Interviewer: The target is the HTH-type transcriptional repressor KstR2 from Pelotomaculum: MPLDTEKNMNQSTLSLNKRDEIIRVAAKLFRSLGYIETSMKDIADRVNILKGSLYYHFSSKEELLNEVVNEGIDRLLVLAQQVYKQYEQSPRERLKHLVEIHILHLTRNNENLVIATNQIDKLSLEHRENYIYKRNLYEKLLRETLEEGIRVDEFSPVDIKLTVFAILGTCNWIIQWYKYDGPYSAEHIADYFSNLICDRMLANKR

The starting binder is a nanobody: DVQLVESGGGLVQPGGSLRLSCAASESIFIFSLMAWYRQGPGEQRELVAVIDVAGGTSYADSVKGRFTISRDNAKNMVYLLMSNLRPEDTAVYYCNRFGRNPWGQGTQVTVSS

The two are predicted to dock like this:
């Protein structure tokens, strides 16, 4: 059952092939310098290859932006689908774990989400539509979990769409304040937020 | 090294059927959105069908009711069953991770009257 992305994220020898290294470096540079301000030469220099070699892998800066934003959402979708399958029978447990993987993903991969949020309008129309399609799929998993939880009396009745937005807004804000070496571990934040959402905000009182 | 291999194309009469196959490496395939695209002569590559990890599907209007995308996660395979083929379905067909690199070589489908 191991994920393809886990192998790419977690293997220790030459754990990243050159393409994956370029995407990772591009994400860091887009985040730190800005998308418009980062050149293909800047990226090639950072990965220590010729600019022509970079163009062999990616035909444009926009195509590289597309890979950066998709790396983030695709990884999140993979994790979310695993949670969905593992907790198919319990909407409450499923939502807890969806919140947990969302937060853990953000603390480990925040560049991709920040770039997607701020630079979606720089994607070609087709690439933007593809990203939005994936974002809508992720939101649908949350929406369906809430709907099922209400149907089986695990959650109180709520406005589904607004509640999904509240969950995402609450979780995504950690990008603004979370520090790796700060006082809160990613695991503690994930546990706290999942319990807050599932056991306090959504708990079925009746 | 190529990580996506399309096969099953060929020459077929109008109204005929073909099943395309796509072998993907585990590193690309597992838990990914997968899609079939096609590119006719001198045309832009267009999205034909999508299948998500949960088995949800969507199709271009031009192929709805005629094409069926499916996946076999145990084998890392994606399929496109094409029925009632028309000359305008002639194209190179590509299996892909929903618009991401890498792309395979594709498999040619030719529908000739």
């Amino acid at each position: 059952m191991p994920l393809d992305t886990e192998k790419n994220m977690n293997q220790s020898t030459l754990s990243l092939n050159k393409r994956d290294e370029i995407i990772r470096v591009a994400a860091k540079l887009f985040r730190s310098l800005g998308y418009i301000e980062t050149s293909m030469k800047d990226i090639a220099d950072r990965v220590n290859i010729l600019k022509g070699s970079l163009y062999y892998h990616f035909s444009s800066k926009e195509e590289l932006l597309n890979e950066v934003v998709n790396e983030g959402i695709d990884r999140l979708l993979v994790l979310a689908q695993q949670v969905y399958k593992q907790y198919e029978q319990s909407p409450r447990e499923r939502l807890k774990h969806l919140v947990e993987i969302h937060i853990l993903h953000l603390t480990r991969n925040n560049e991709n989400l920040v770039i997607a949020t701020n630079q979606i309008d720089k994607l070609s129309l087709e690439h933007r539509e593809n990203y939005i399609y994936k974002r809508n799929l992720y939101e649908k998993l949350l929406r369906e979990t809430l709907e099922e939880g209400i149907r089986v009396d695990e959650f109180s009745p709520v406005d589904i769409k607004l509640t999904v937005f509240a969950i995402l807004g609450t979780c995504n804000w950690i990008i603004q304040w979370y520090k790796y070496d700060g006082p809160y571990s990613a695991e503690h934040i994930a546990d706290y937020f999942s319990n807050l959402i599932c056991d306090r905000m959504l708990a079925n009182k009746r | 090294d190529v990580q996506l291999v399309e096969s099953g194309g060929g020459l077929v009469q109008p109204g005929g059927s073909l099943r395309l196959s796509c072998a993907a490496s585990e590193s690309i395939f597992i838990f990914s959105l997968m899609a079939w695209y096609r590119q006719g002569p001198g045309e832009q590559r267009e999205l034909v069908a999508v299948i998500d990890v949960a088995g949800g599907t969507s199709y271009a209007d031009s192929v709805k009711g005629r094409f069926t995308i499916s996946r076999d996660n145990a084998k890392n395979m994606v399929y496109l069953l094409m029925s009632n083929l028309r000359p305008e379905d002639t194209a190179v067909y590509y299996c892909n991770r929903f618009g991401r690199n890498p792309w395979g070589q594709g498999t040619q489908v030719t529908v000739s009257s």

Where do they meet?

Designer: On a mostly helical surface. The nanobody's CDR3 loop faces the target's acidic E63, E67, E71 and D74, near its R19, while all three CDRs reach a patch around target Y133. Numbering runs sequentially along each chain. Every structure and binding effect here is computed, not measured.

Interviewer: The first replacement is S to V at position 27, a CDR1 residue with no steady target contact. Is that a downgrade?

Designer: No, essentially a lateral move in the prediction. Valine rests against target E6, apparently to little effect. The starting design remains the current lead.

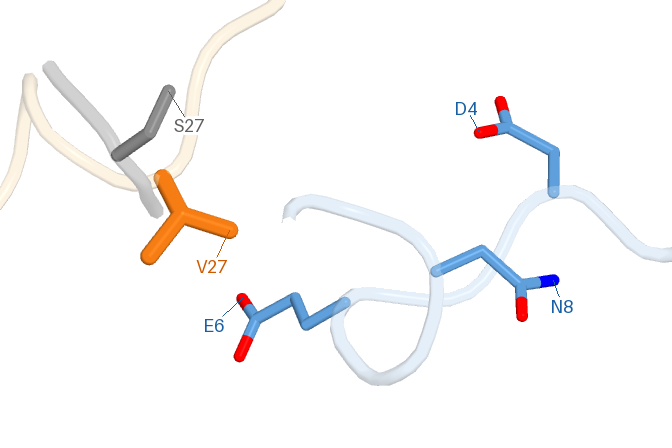
S to V at position 27 near target D4, E6 and N8, with the old side chain gray, the new orange and target residues blue. In every panel, a dashed line is a polar contact in that particular model; some don't hold up in repeat predictions, and the text doesn't count them.

Interviewer: Next come V to P at position 53 in CDR2 and G to N at position 99 in CDR3. The valine touches target Q81, and the glycine grazes target N66 and N130. Tighter or weaker binding?

Designer: Far weaker, as modelled, with no reliable placement on the target. Adding proline or removing glycine could distort a loop, but their effects can't be separated.

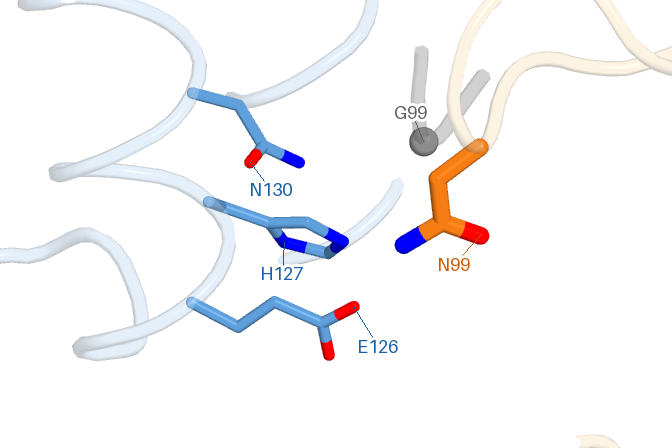
G to N at position 99, with target E126, H127 and N130.

Interviewer: Take S to Y at position 27 with F to Q at position 98. The serine lacks steady contacts, while the CDR3 phenylalanine lies against target N130, Y133 and K134. Gain, loss or no change?

Designer: A large predicted loss, leaving the binding geometry uncertain. Losing the ring's packing is a plausible cause, though this design doesn't isolate it.

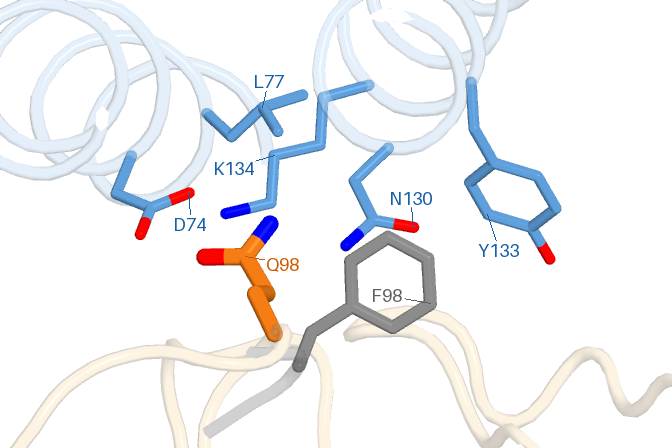
F to Q at position 98, overlaid on the earlier pose, with target N130, Y133 and K134.

Interviewer: In CDR3, R100 lies along target E67 and N70 and forms salt bridges with E67, E71 and D74. Does R to N at position 100 improve the fit?

Designer: No, predicted binding worsens sharply, and no convincing complex emerges. Asparagine probably lacks the reach and charge for this acidic cluster.

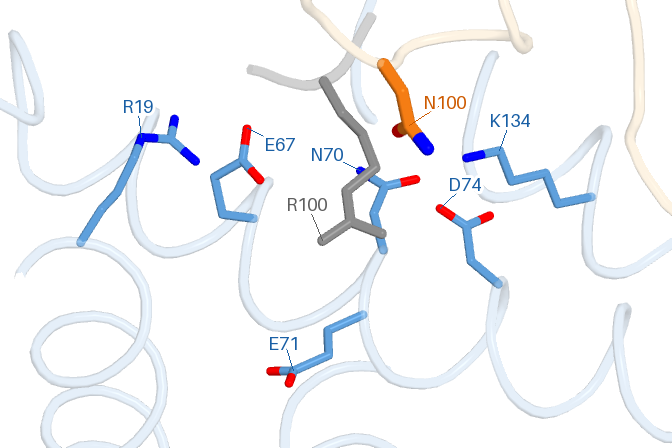
R to N at position 100, with target E67, E71 and D74.

Interviewer: Next door, binder N101 hydrogen-bonds to target E63 and makes a backbone hydrogen bond with target E67. Is N to S at position 101 a step down?

Designer: No, a predicted upgrade, and it becomes the current lead. Serine keeps those bonds and adds side-chain and backbone bonds with target R19. Binder S58 and G99 also gain hydrogen bonds to target Y133 and N66, respectively. The smaller side chain may let CDR3 settle closer.

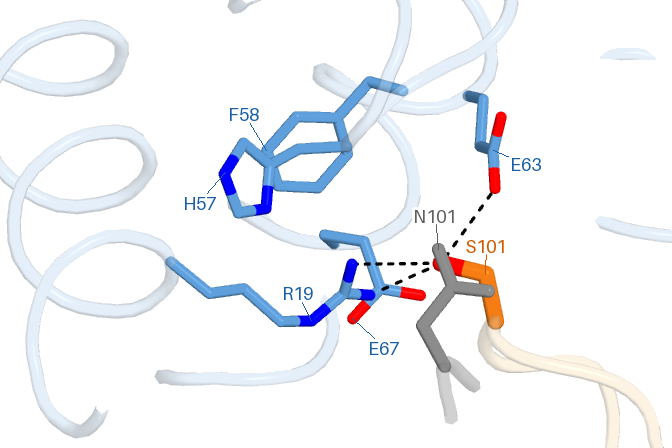
N to S at position 101, with target R19, E63 and E67.

Interviewer: Now A to W at position 54, in CDR2, with R to E at position 100. The alanine skims target Q81, and the arginine pairs with the acidic cluster. Does the nanobody hold more or less tightly?

Designer: Much less tightly, the prediction suggests, with no dependable pose. The target's acids probably repel glutamate; the tryptophan's share is unknown.

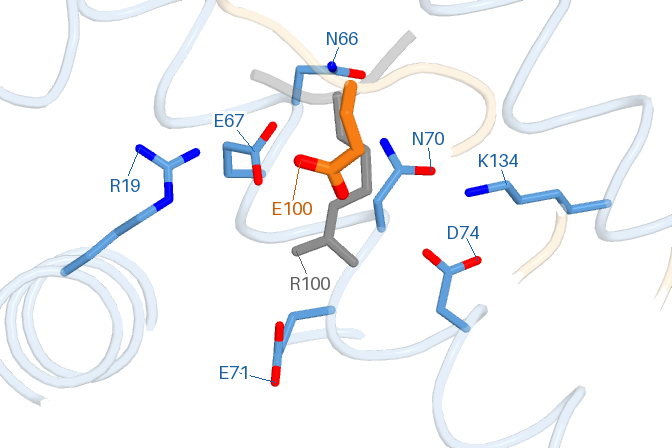
R to E at position 100, overlaid on the earlier pose, with target E67, E71 and D74.

Interviewer: In the current lead, F98 has a backbone hydrogen bond with target N130 besides its packing. Gain, loss or no change from F to D at position 98?

Designer: A large computed loss, without a credible bound arrangement. A short, charged side chain is probably a poor substitute for a broad nonpolar ring.

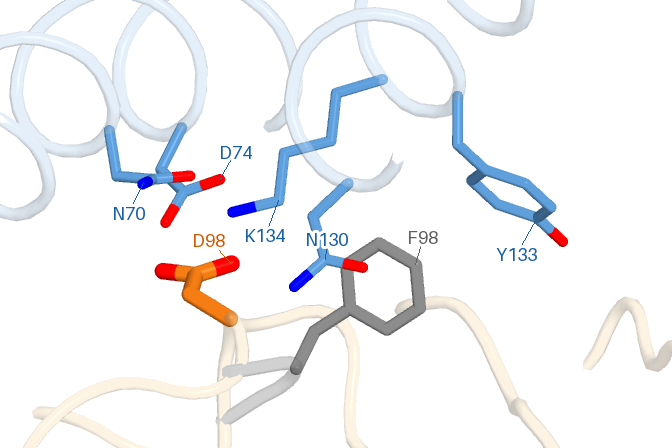
F to D at position 98, overlaid on the earlier pose, with target D74, Y133 and K134.

Interviewer: I30 in CDR1 makes no lasting target contact. Does I to K at position 30 improve complementarity?

Designer: No, predicted binding is about the same, so isoleucine stays. Lysine finds no partner either. Binder F31 gains contact with target V78, while binder V53 loses target Q81 and binder S58 loses its bond to target Y133.

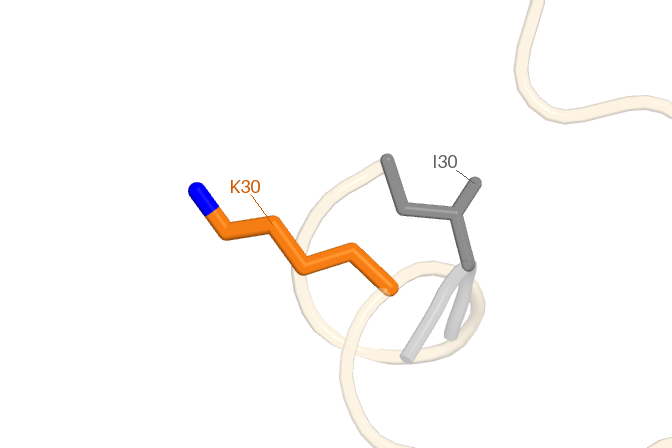
I to K at position 30, with the old binder overlaid on the new pose and no target residue close enough to draw.

Interviewer: Consider V to F at position 50, in CDR2, with F to H at position 98. Both old residues touch target Y133, the phenylalanine also N130 and K134. A downgrade?

Designer: Yes, a severe one in the prediction, with no trustworthy pose. Crowding at 50 or a smaller, more polar ring at 98 could be responsible.

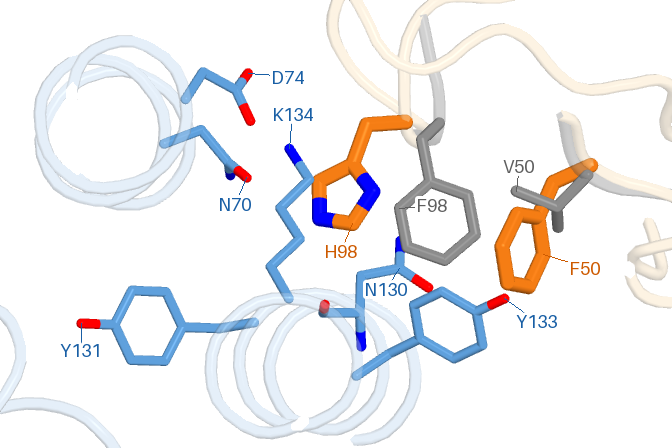
V to F at position 50 and F to H at position 98, overlaid on the earlier pose, with target N130, Y133 and K134.

Interviewer: What about F to K at position 31 with S to K at position 58? The CDR1 phenylalanine brushes target V78, and the CDR2 serine hydrogen-bonds to target Y133. Stronger or weaker?

Designer: Stronger, as modelled, and both join the current lead. K31 still only brushes V78, while K58 trades the hydrogen bond for packing against Y133. Lysine's long hydrocarbon stem may suit that ring, but neither replacement can take sole credit.

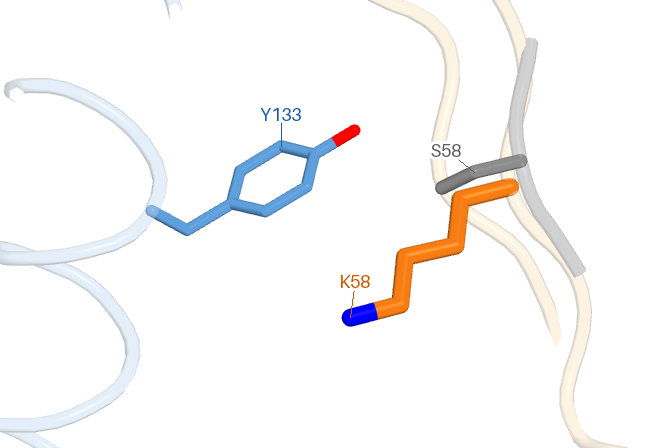
S to K at position 58, with target Y133.

Interviewer: P102 in CDR3 just reaches target R19. Gain, loss or no change from P to Y at position 102?

Designer: A predicted loss. Tyrosine leans on R19, but the nanobody shifts. Binder K31 settles against target V78, binder F98 switches its backbone bond from target N130 to K134, and binder S101 loses its bond to target E63. Proline may help hold the loop in position.

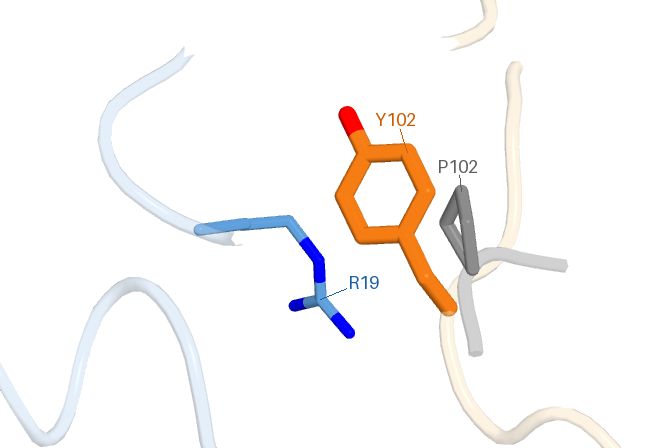
P to Y at position 102, with target R19.

Interviewer: Binder V53 sits against target Q81. Does V to L at position 53 make a better fit?

Designer: Yes, predicted binding improves, and this becomes the current lead. Leucine meets target L77 and V78, and binder S101 now also nestles against target E63. The extra length probably reaches a hydrophobic patch that suits it better than polar glutamine.

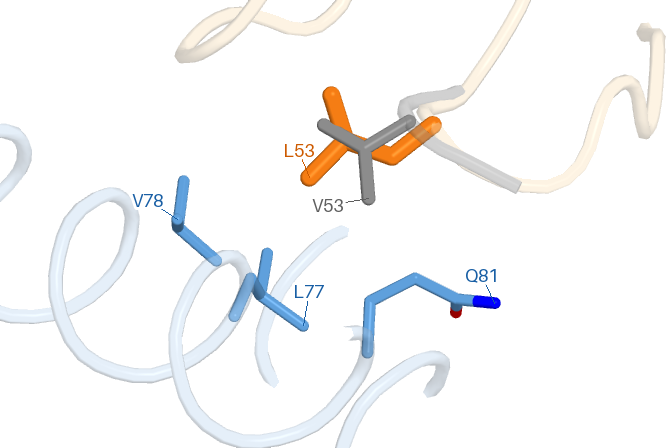
V to L at position 53, with target L77, V78 and Q81.

Interviewer: Binder F98 still engages target N130, Y133 and K134. Is F to R at position 98 a step backward?

Designer: Yes, a large one by prediction, with no well-defined complex. Arginine has bulk, but its charge may be unwelcome beside target K134.

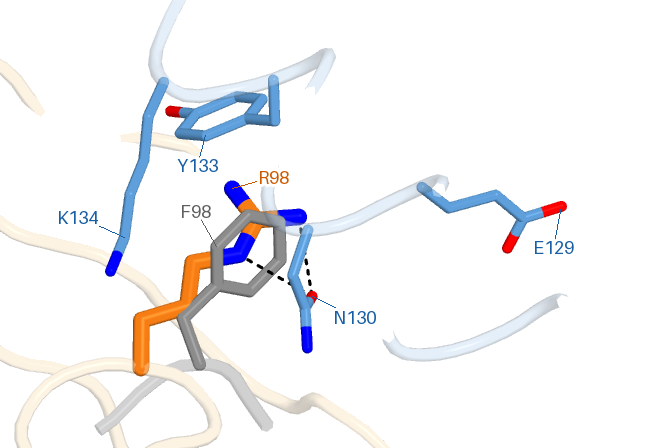
F to R at position 98, with target N130, Y133 and K134.

Interviewer: Binder R100 still bridges to target E67, E71 and D74. After R to A at position 100, is binding tighter or looser?

Designer: Far looser, the modelling suggests, and the placement is uncertain. Alanine cannot form those salt bridges, which likely anchor the loop.

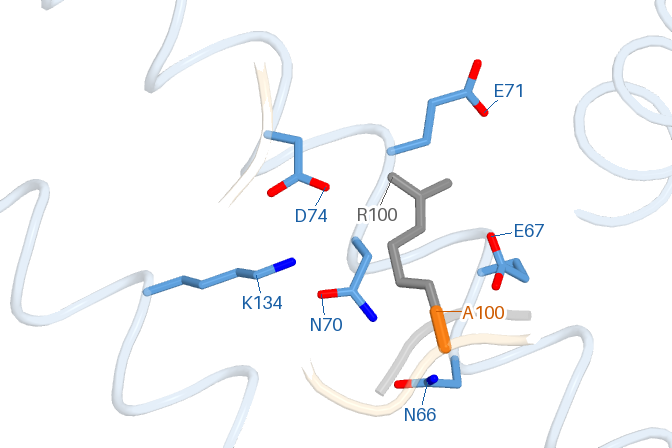
R to A at position 100, with target E67, E71 and D74.

Interviewer: Now A to N at position 54, which skims target Q81, with F to L at position 98, which meets target N130, Y133 and K134. Gain, loss or no change?

Designer: A predicted loss, though milder than the other designs altering 98. Asparagine still skims Q81. Leucine keeps the backbone bond and the packing with N130 and K134 but misses Y133, and binder S101 loses its packing with target E63. Leucine may partly stand in for the ring, though the two replacements aren't separated.

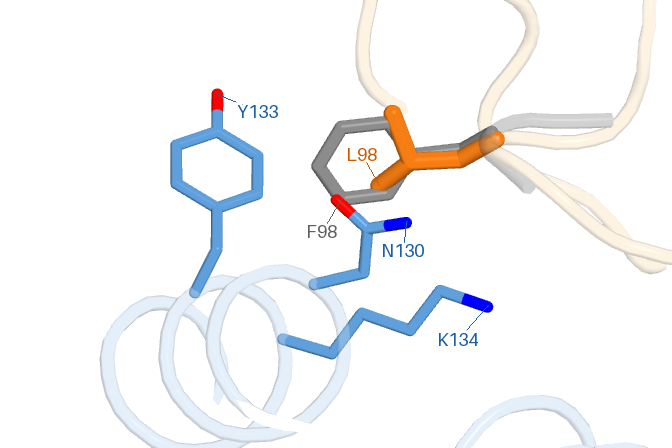
F to L at position 98, with target N130, Y133 and K134.

Interviewer: Which design comes out best overall?

Designer: The one carrying K31, L53, K58 and S101, predicted to bind far better than the start, with a confidently modelled interface: DVQLVESGGGLVQPGGSLRLSCAASESIFIKSLMAWYRQGPGEQRELVAVIDLAGGTKYADSVKGRFTISRDNAKNMVYLLMSNLRPEDTAVYYCNRFGRSPWGQGTQVTVSS

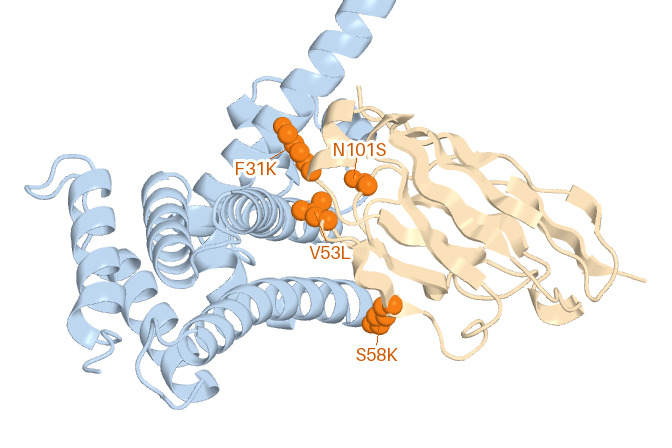
The final complex, with the target pale blue, the binder pale orange and side chains that differ from the start as orange spheres.

Interviewer: So what does this target want from a binder?

Designer: The predictions favor two CDR3 anchors: a long, positive arginine at 100 for the target's acidic cluster, and a nonpolar aromatic phenylalanine at 98 against target N130, Y133 and K134. Around them, they favor a small hydrogen-bonding serine at 101, a hydrophobic leucine at 53 reaching target L77 and V78, and the lysines at 31 and 58 as a pair. The single replacements at 27 and 30 matter little. The predictions argue against removing the positive charge at 100, putting either charge at 98, or exchanging the proline at 102 for tyrosine.